Scientist: The target is a blue (type 1) copper domain-containing protein from Bacteroidota, possibly just one domain of it: MNVLRISLAAVSISLLLASCNNSGTTTNTETQAILPKSDTIIISEMKYTPDNITINKGDTLVFINNDIVSHDVTEENKAWTSSELKVGDAWKTVPEKSANYYCSIHVVMKGAFTVK

The starting design is a 63-residue minibinder: NEILFQKQKKKFLKMAKKNPPSKLSRYLKALIDIYENQELSEKEAEDLRQEFIPIFKIYEAQQ

Modelled complex:
């Protein structure tokens, strides 16, 4: 039990900084999005976390409303919207272009993603 | 709604010192932090006040 928890914590820390997962046992081409990746943005406490993220074309973004009220993810010029995300809702998108977005219900909430 | 918001904010801050944090109290604190620390238009400030007021009533009723 404890070994599994330690391993999970170490993996999450290593994802951004460590090249250990690309040391040859996996098909790790860090500049290639051959296998789709999924990144999660948590909506809580009136903010998106992370509120700025870089992804590769073909990656999935998952927005999860873990707040106590409804939110949405709306492109700054309203080109697209998740529509209402009730408490506990998740919304997935596969962006083809970088975007700035906001919550149309709570316009102080802003975020961005960059597609490489 | 500014007078009511300021009264409720003071009451919330006193109550939050006495009680363990919860999702609801963290949300109300987040509204206050945005209200006090970000550059807001008058509409944005009013929107935050109108968000805070009814949610604080829910928090207050749970104590």
């Amino acid at each position: 039990m404890n070994v599994l928890r330690i391993s999970l914590a170490a993996v999450s820390i290593s994802l951004l900084l460590a090249s250990c997962n690309n040391s040859g046992t996996t098909t790790n081409t860090e500049t290639q999005a051959i296998l789709p990746k999924s990144d999660t943005i948590i909506i809580s406490e009136m903010k998106y976390t992370p509120d700025n993220i870089t992804i590769n074309k073909g990656d999935t973004l998952v927005f999860i409303n873990n707040d106590i009220v409804s939110h949405d993810v709306t492109e700054e010029n309203k080109a697209w919207t998740s529509s209402e995300l009730k408490v506990g809702d998740a919304w997935k998108t596969v962006p083809e272009k970088s975007a700035n977005y906001y919550c149309s219900i709570h316009v102080v909430m802003k975020g961005a993603f960059t597609v490489k | 709604n500014e007078i009511l918001f300021q009264k409720q904010k003071k009451k919330f801050l006193k109550m939050a010192k006495k009680n363990p944090p919860s999702k609801l109290s963290r949300y109300l604190k987040a509204l206050i932090d945005i209200y006090e620390n970000q550059e807001l238009s008058e509409k944005e400030a009013e929107d935050l006040r109108q968000e805070f007021i009814p949610i604080f009533k829910i928090y207050e009723a749970q104590q």

Where do they meet?

Colleague: On target loops bearing E45, M46, N66 through V69, and H106 through V108. The binder's second helix supplies K23, R26, Y27, A30, L31 and I34, and its third supplies E44 and E51. Everything we say about binding, structures and outcomes alike, comes from computed predictions rather than measurements.

Scientist: The first candidate is Y27→V + E44→R. The binder's Y27 lies against target M46, D67, I68 and V69, and its E44 against target V108.

Colleague: It scores far below the starting design, with no reliable binding arrangement. Valine probably cannot fill the space the ring covers, though the charge reversal at 44 may contribute.

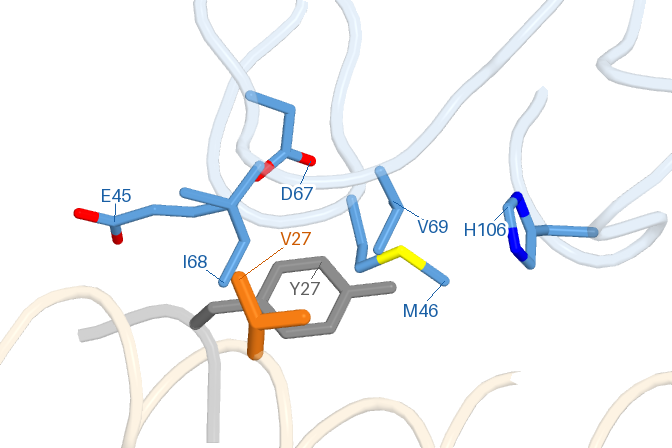
Y27→V near target M46, D67, I68 and V69, with the old side chain gray, the new one orange and target residues blue. Dashes in these pictures mark polar contacts in a single prediction; the text follows the consensus of the predictions, so the two can differ.

Scientist: What about K23→E + E44→D + E51→Y? K23 hydrogen-bonds to target N66 and touches I68, E44 meets target V108, and E51 hydrogen-bonds to target H106.

Colleague: Predicted affinity falls sharply, and the binder's placement becomes uncertain. Both hydrogen-bonding side chains are replaced at once, so either loss could be responsible.

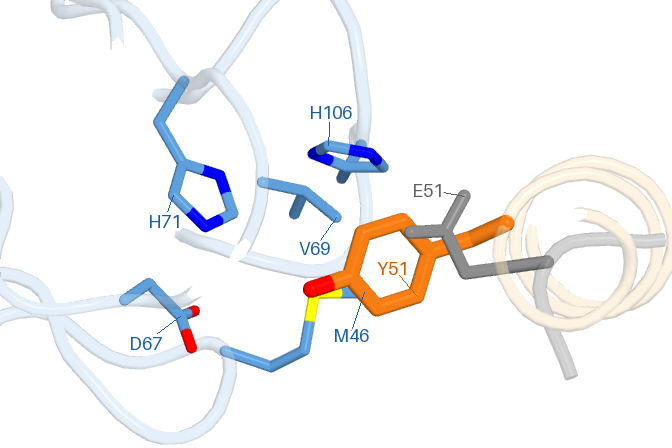
E51→Y with target M46, V69, H71 and H106.

Scientist: Next is Y27→F + I34→R + E44→R. Y27 covers target M46 and D67 through V69, I34 rests on target M46 and V108, and E44 also meets V108.

Colleague: These swaps are predicted to destabilize the complex severely, leaving no trustworthy structure. Two arginines facing nonpolar side chains seem a likelier cause than the lost hydroxyl.

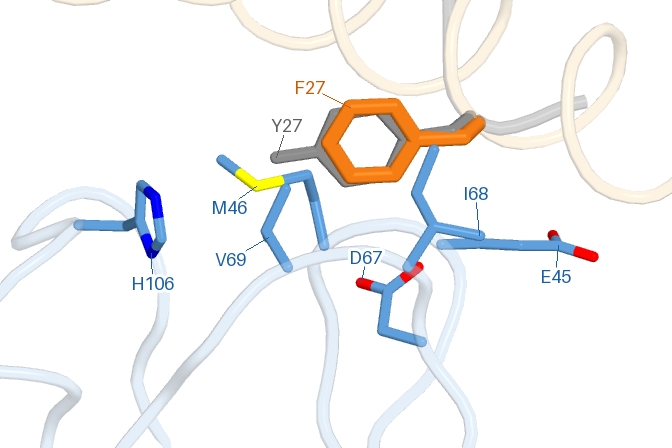
Y27→F beside target M46, D67, I68 and V69.

Scientist: And Y27→F + E44→I + I55→Y? The first two sites are as before, while I55, on the third helix, only grazes target I68 and V69.

Colleague: Predicted affinity rises, making this the current lead. F27 keeps the tyrosine's partners, I44 meets target V107, and Y55 settles onto target I68 and V69. Binder F52 now reaches target M46 and H106, and E51 leans on H106, while R26 and L31 loosen. Better coverage of nonpolar surface may explain the gain, but no single swap can be credited.

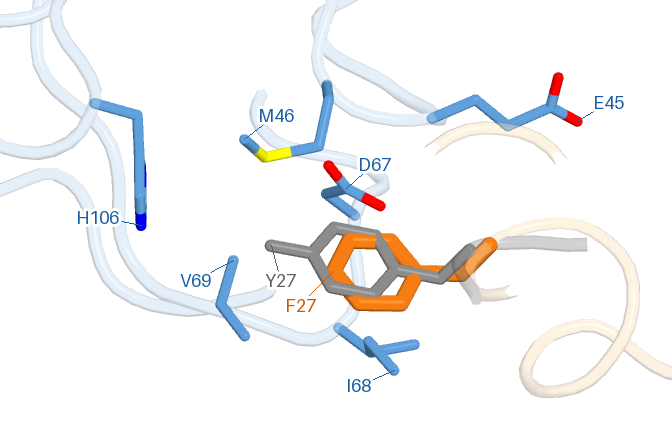
Y27→F among target E45, M46, I68 and V69.

Scientist: From that lead, consider K23→H + A30→K + E51→M. K23 and E51 hydrogen-bond to target N66 and H106, and A30 sits against target E45.

Colleague: Predicted affinity is much lower, with no dependable docking. Lysine might seem a good partner for E45, but it could crowd an alanine-sized space, and methionine cannot replace glutamate's hydrogen bond.

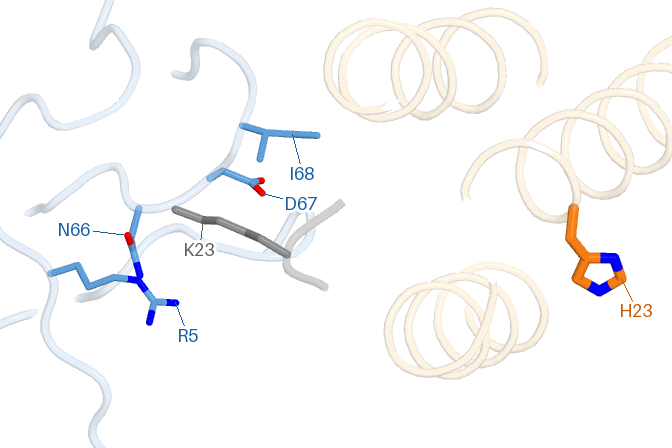
K23→H overlaid on the earlier pose, with target N66, D67 and I68.

Scientist: How does R26→Y + F27→N fare? R26 now just brushes target E45, while F27 covers target M46 and D67 through V69.

Colleague: Far below the current lead is where it scores, and its position on the target is unresolved. Small, polar asparagine is probably a poor substitute for a ring between methionine, isoleucine and valine.

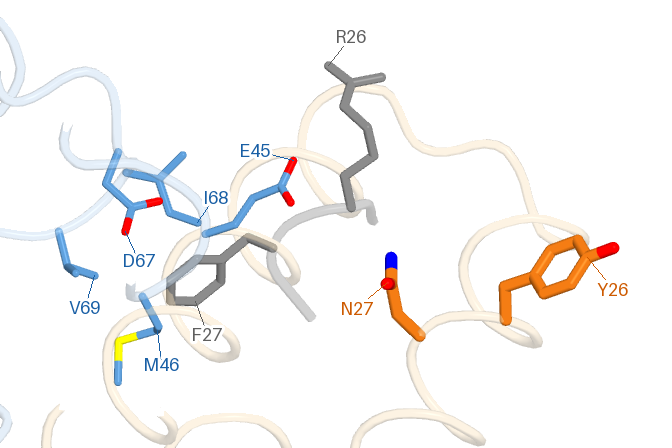
F27→N and R26→Y overlaid on the earlier pose, near target E45, M46, I68 and V69.

Scientist: Then comes L24→M + E51→Y + F52→Q. L24 hardly reaches target I68, E51 bonds to target H106, and F52 rests on target M46 and H106.

Colleague: This is expected to reduce affinity greatly. The binder shifts: M24 meets target I68 and Y51 meets V69, but Q52 has no stable partner, I44 leaves target V107, and Y55 leaves V69. Binder R26, L31 and K43 pick up contacts, which apparently cannot make up for releasing target H106.

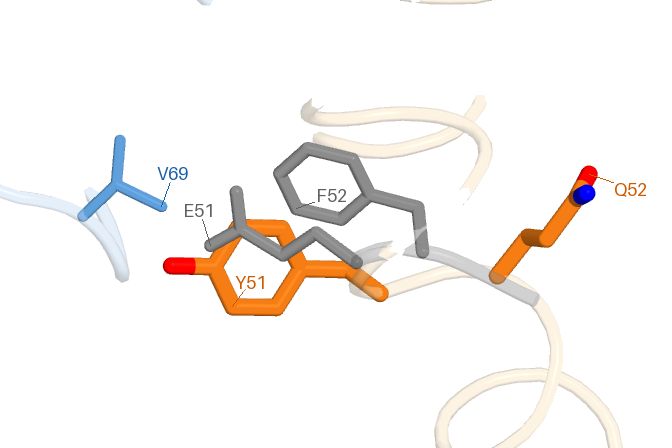
E51→Y and F52→Q near target V69, with the old binder overlaid on the new pose.

Scientist: What of L24→I + F52→V, again at the residue skimming target I68 and the ring against target M46 and H106?

Colleague: Predicted affinity falls. I24 gains contact with target I68, and R26 and L31 return to target E45 and M46, but V52 loses touch. Valine is presumably too short to stand in for the ring.

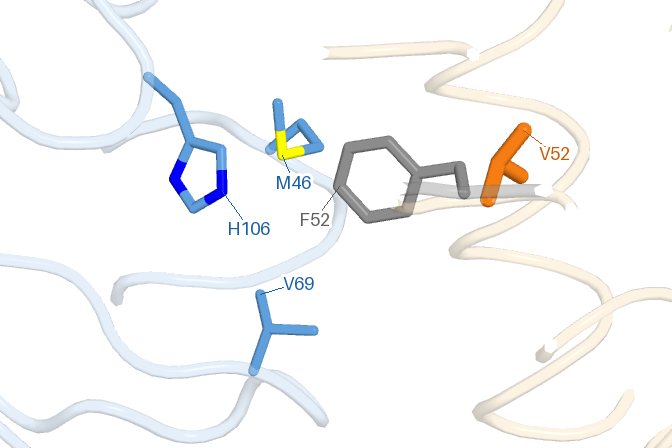
F52→V with target M46, V69 and H106.

Scientist: Take F27→Y + E51→D + F52→L. F27 covers the target's M46 and I68 patch, while E51 and F52 both touch target H106.

Colleague: The candidate scores far below the lead and yields no credible complex. The starting design accommodates tyrosine at 27, so I suspect the other swaps more: aspartate keeps the charge but may not reach H106.

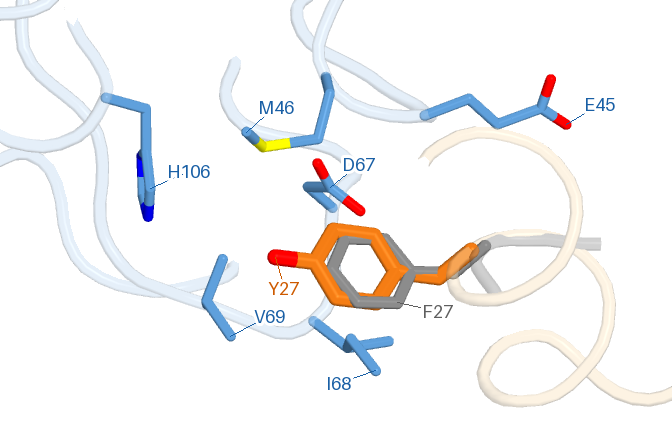
F27→Y next to target M46, D67, I68 and H106.

Scientist: And K23→A + F27→L + E51→Q? That changes the partners of target N66, the central nonpolar patch and H106, respectively.

Colleague: A steep drop in predicted affinity follows, with no settled placement. Alanine has no side-chain hydrogen bond to offer, leucine covers less than a ring, and glutamine lacks glutamate's charge. Any of these could matter.

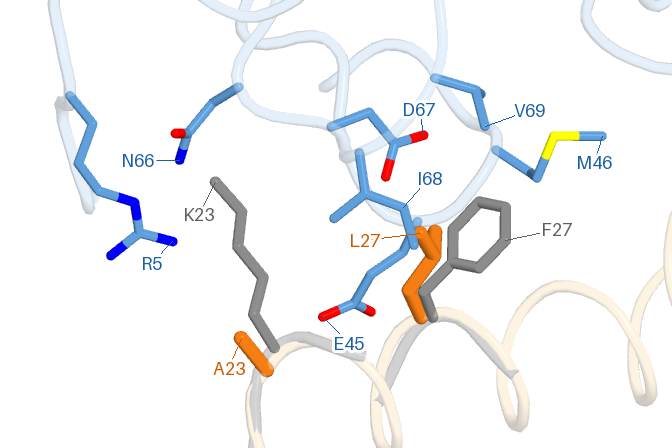
F27→L and K23→A overlaid on the earlier pose, with target M46, N66, I68 and V69.

Scientist: Now L4→I + P54→K, in the first and third helices. Neither old residue has a lasting contact with the target.

Colleague: The pair is expected to enhance affinity, and becomes the current lead. Neither new residue touches the target either. R26 regains target E45, and A30 and L31 meet target M46. Meanwhile K23 loses its bond to the backbone of target N66, F52 leaves M46, and E51 lies less closely on H106. Removing a proline may steady the third helix, but the contacts do not establish the cause.

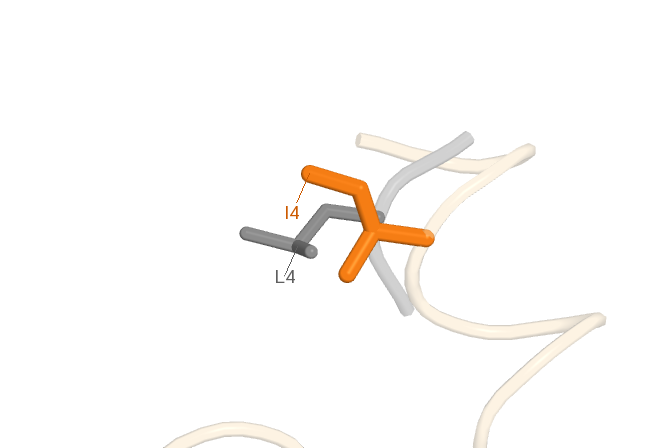
L4→I, with no target residue near enough to show.

Scientist: What happens with K23→D + Q38→L? K23 still bonds to target N66 and touches I68, while Q38, in a loop, skims target V108.

Colleague: They are predicted to destabilize the complex strongly, and no convincing arrangement emerges. Aspartate is short and brings negative charge toward target D67, which may be the trouble.

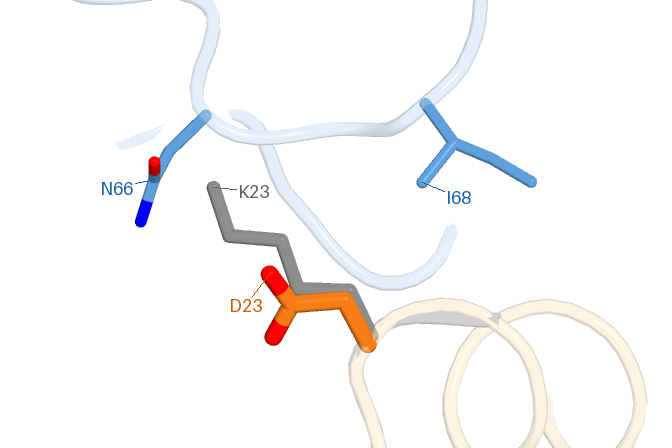
K23→D overlaid on the earlier pose, beside target N66 and I68.

Scientist: Next, Q8→G + P20→K + Y35→L, in the first helix, a loop and the second helix. None is in regular contact with the target.

Colleague: This scores above the current lead and replaces it. The new residues also stay clear of the target, and the interface contacts do not account for the gain. An effect on the binder's own fold is possible.

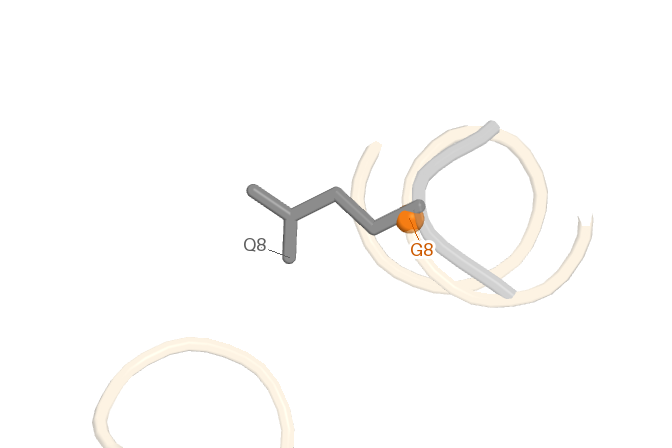
Q8→G, with no target residue within drawing distance.

Scientist: How about K23→N + R26→D + F27→W? K23 bonds to target N66, R26 lies on target E45, and F27 covers target M46, I68 and V69.

Colleague: Predicted affinity plunges, and the binding mode is unclear. Aspartate could repel E45, tryptophan may be too bulky, and asparagine lacks lysine's reach.

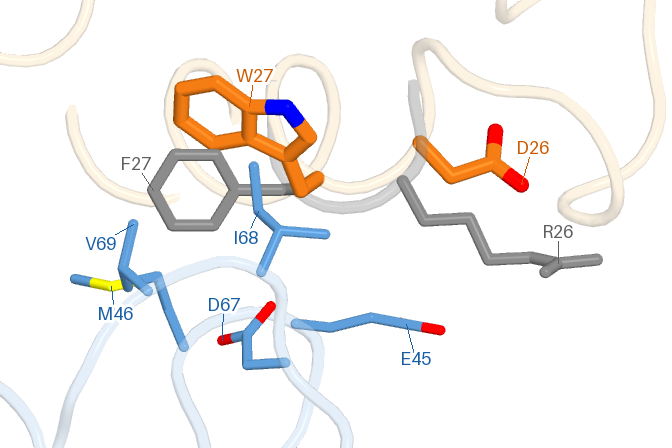
F27→W and R26→D overlaid on the earlier pose, near target E45, M46, I68 and V69.

Scientist: Consider G8→Q + I44→E + Y55→L. G8 is off the interface, I44 touches target V107, and Y55 spans target I68 and V69.

Colleague: Predicted affinity is lower. Q8 stays away and E44 still touches target V107, but L55 keeps only I68. R26 forms a salt bridge with target E45 and binder L40 reaches target V108, without compensating. Reduced nonpolar coverage is a plausible reason, though restoring Q8 may also count.

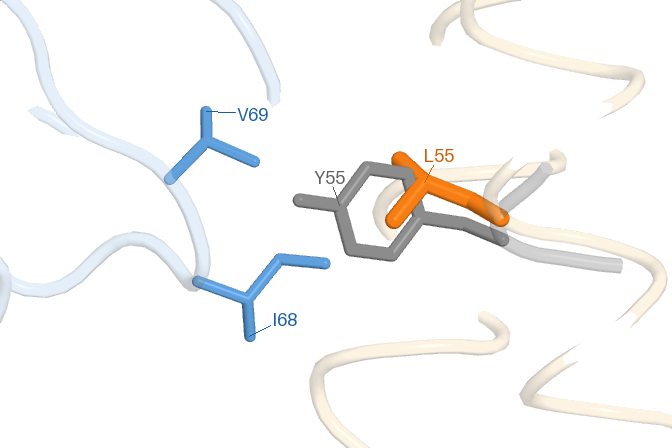
Y55→L against target I68 and V69.

Scientist: And F27→Y + I44→E + A45→K? F27 sits on target M46, I68 and V69, I44 on target V107, and the binder's A45 has no consistent partner.

Colleague: These swaps are expected to reduce affinity substantially. Y27 adds target D67, E44 moves to target V108, and K45 makes no lasting contact. A30 leaves target M46, and E51 loses its hydrogen bond to target H106. That loss may be important, although the starting design holds the bond with both Y27 and E44.

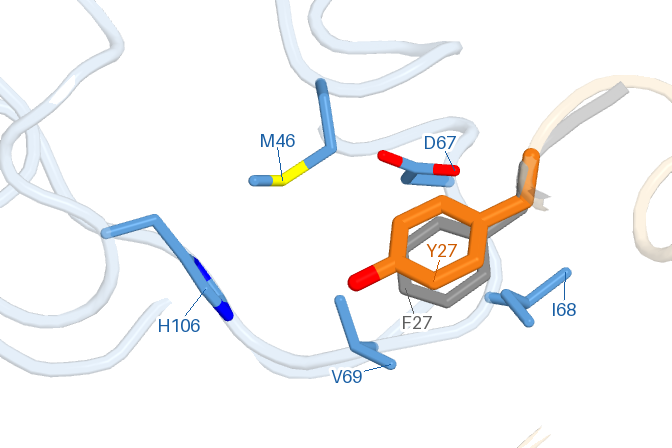
F27→Y with target M46, D67, I68, V69 and H106.

Scientist: What about K23→S + E51→R, at the residues hydrogen-bonded to target N66 and H106?

Colleague: It scores far below the lead, without a reliable docked structure. Serine is probably too short for N66, and arginine puts a hydrogen-bond donor where an acceptor was.

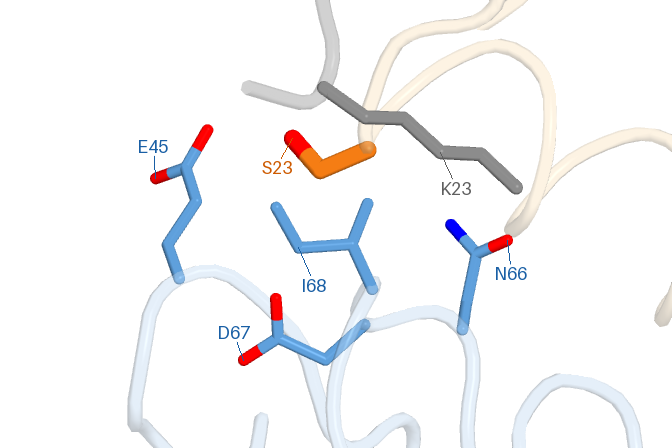
K23→S near target N66, D67 and I68.

Scientist: Then F27→L + L31→D. Both old residues rest on target M46, and F27 also on I68 and V69.

Colleague: Here predicted affinity is far lower, and the binder finds no definite position. Burying a carboxylate against methionine is likely costly, especially with the neighbouring ring gone.

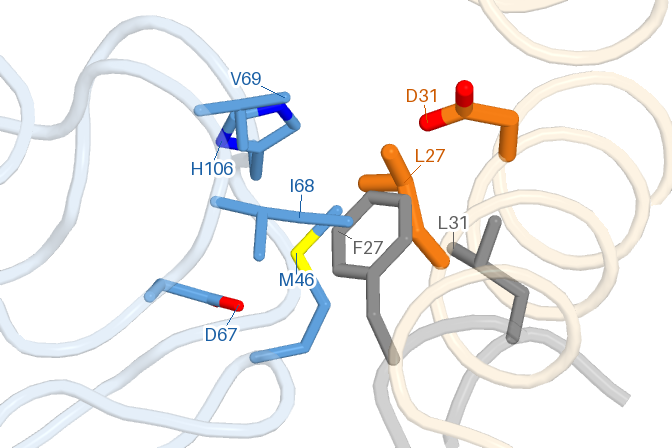
F27→L and L31→D around target M46, I68 and V69.

Scientist: And F27→H + L31→K + E51→Y, changing those same partners of target M46 along with the one bonded to target H106?

Colleague: The combination is predicted to destabilize the complex badly, again leaving the placement in doubt. Histidine and lysine probably make the surface facing M46 too polar, and tyrosine removes the carboxylate beside H106.

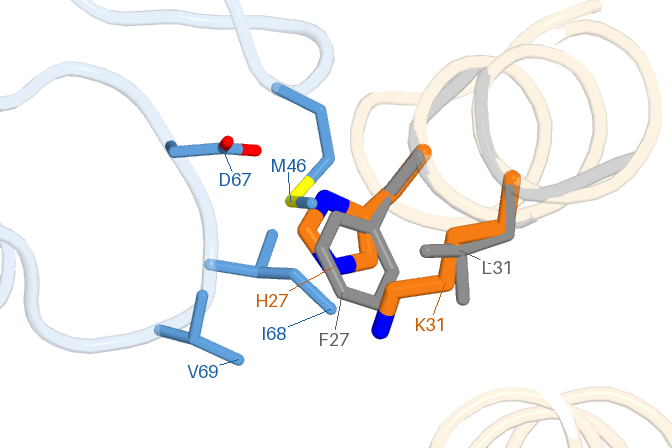
F27→H and L31→K overlaid on the earlier pose, with target M46, I68 and V69.

Scientist: Which design comes out best overall?

Colleague: The one carrying Y27→F + E44→I + I55→Y, then L4→I + P54→K, then Q8→G + P20→K + Y35→L. It scores far above the start, with a confidently predicted interface. Its sequence is: NEIIFQKGKKKFLKMAKKNKPSKLSRFLKALIDILENQELSEKIAEDLRQEFIKYFKIYEAQQ

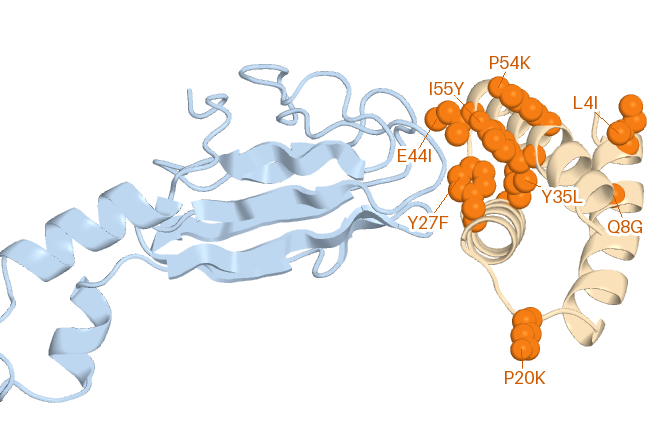
The final complex, with the target pale blue, the binder pale orange and side chains that differ from the start as orange spheres.

Scientist: So what does this target want from a binder?

Colleague: The predictions favor a nonpolar centre flanked by hydrogen bonds. Binder F27 covers target M46, I68 and V69, with small A30 and aliphatic L31 and I34 also on M46. Tyrosine at 55 extends the cover over target I68 and V69, and isoleucine at 44 meets target V107. At the edges, the predictions favor long, charged side chains: K23 for target N66, E51 for target H106, and R26 beside target E45. Keeping F52 also looks prudent, although it is not a steady contact in the final design.

They disfavor charges at 31 or 34, small or polar residues or tryptophan at 27, and replacing K23 or E51. Because swaps always come in groups, these are patterns rather than isolated effects. Positions away from the interface deserve attention too, since changes there can also raise predicted affinity.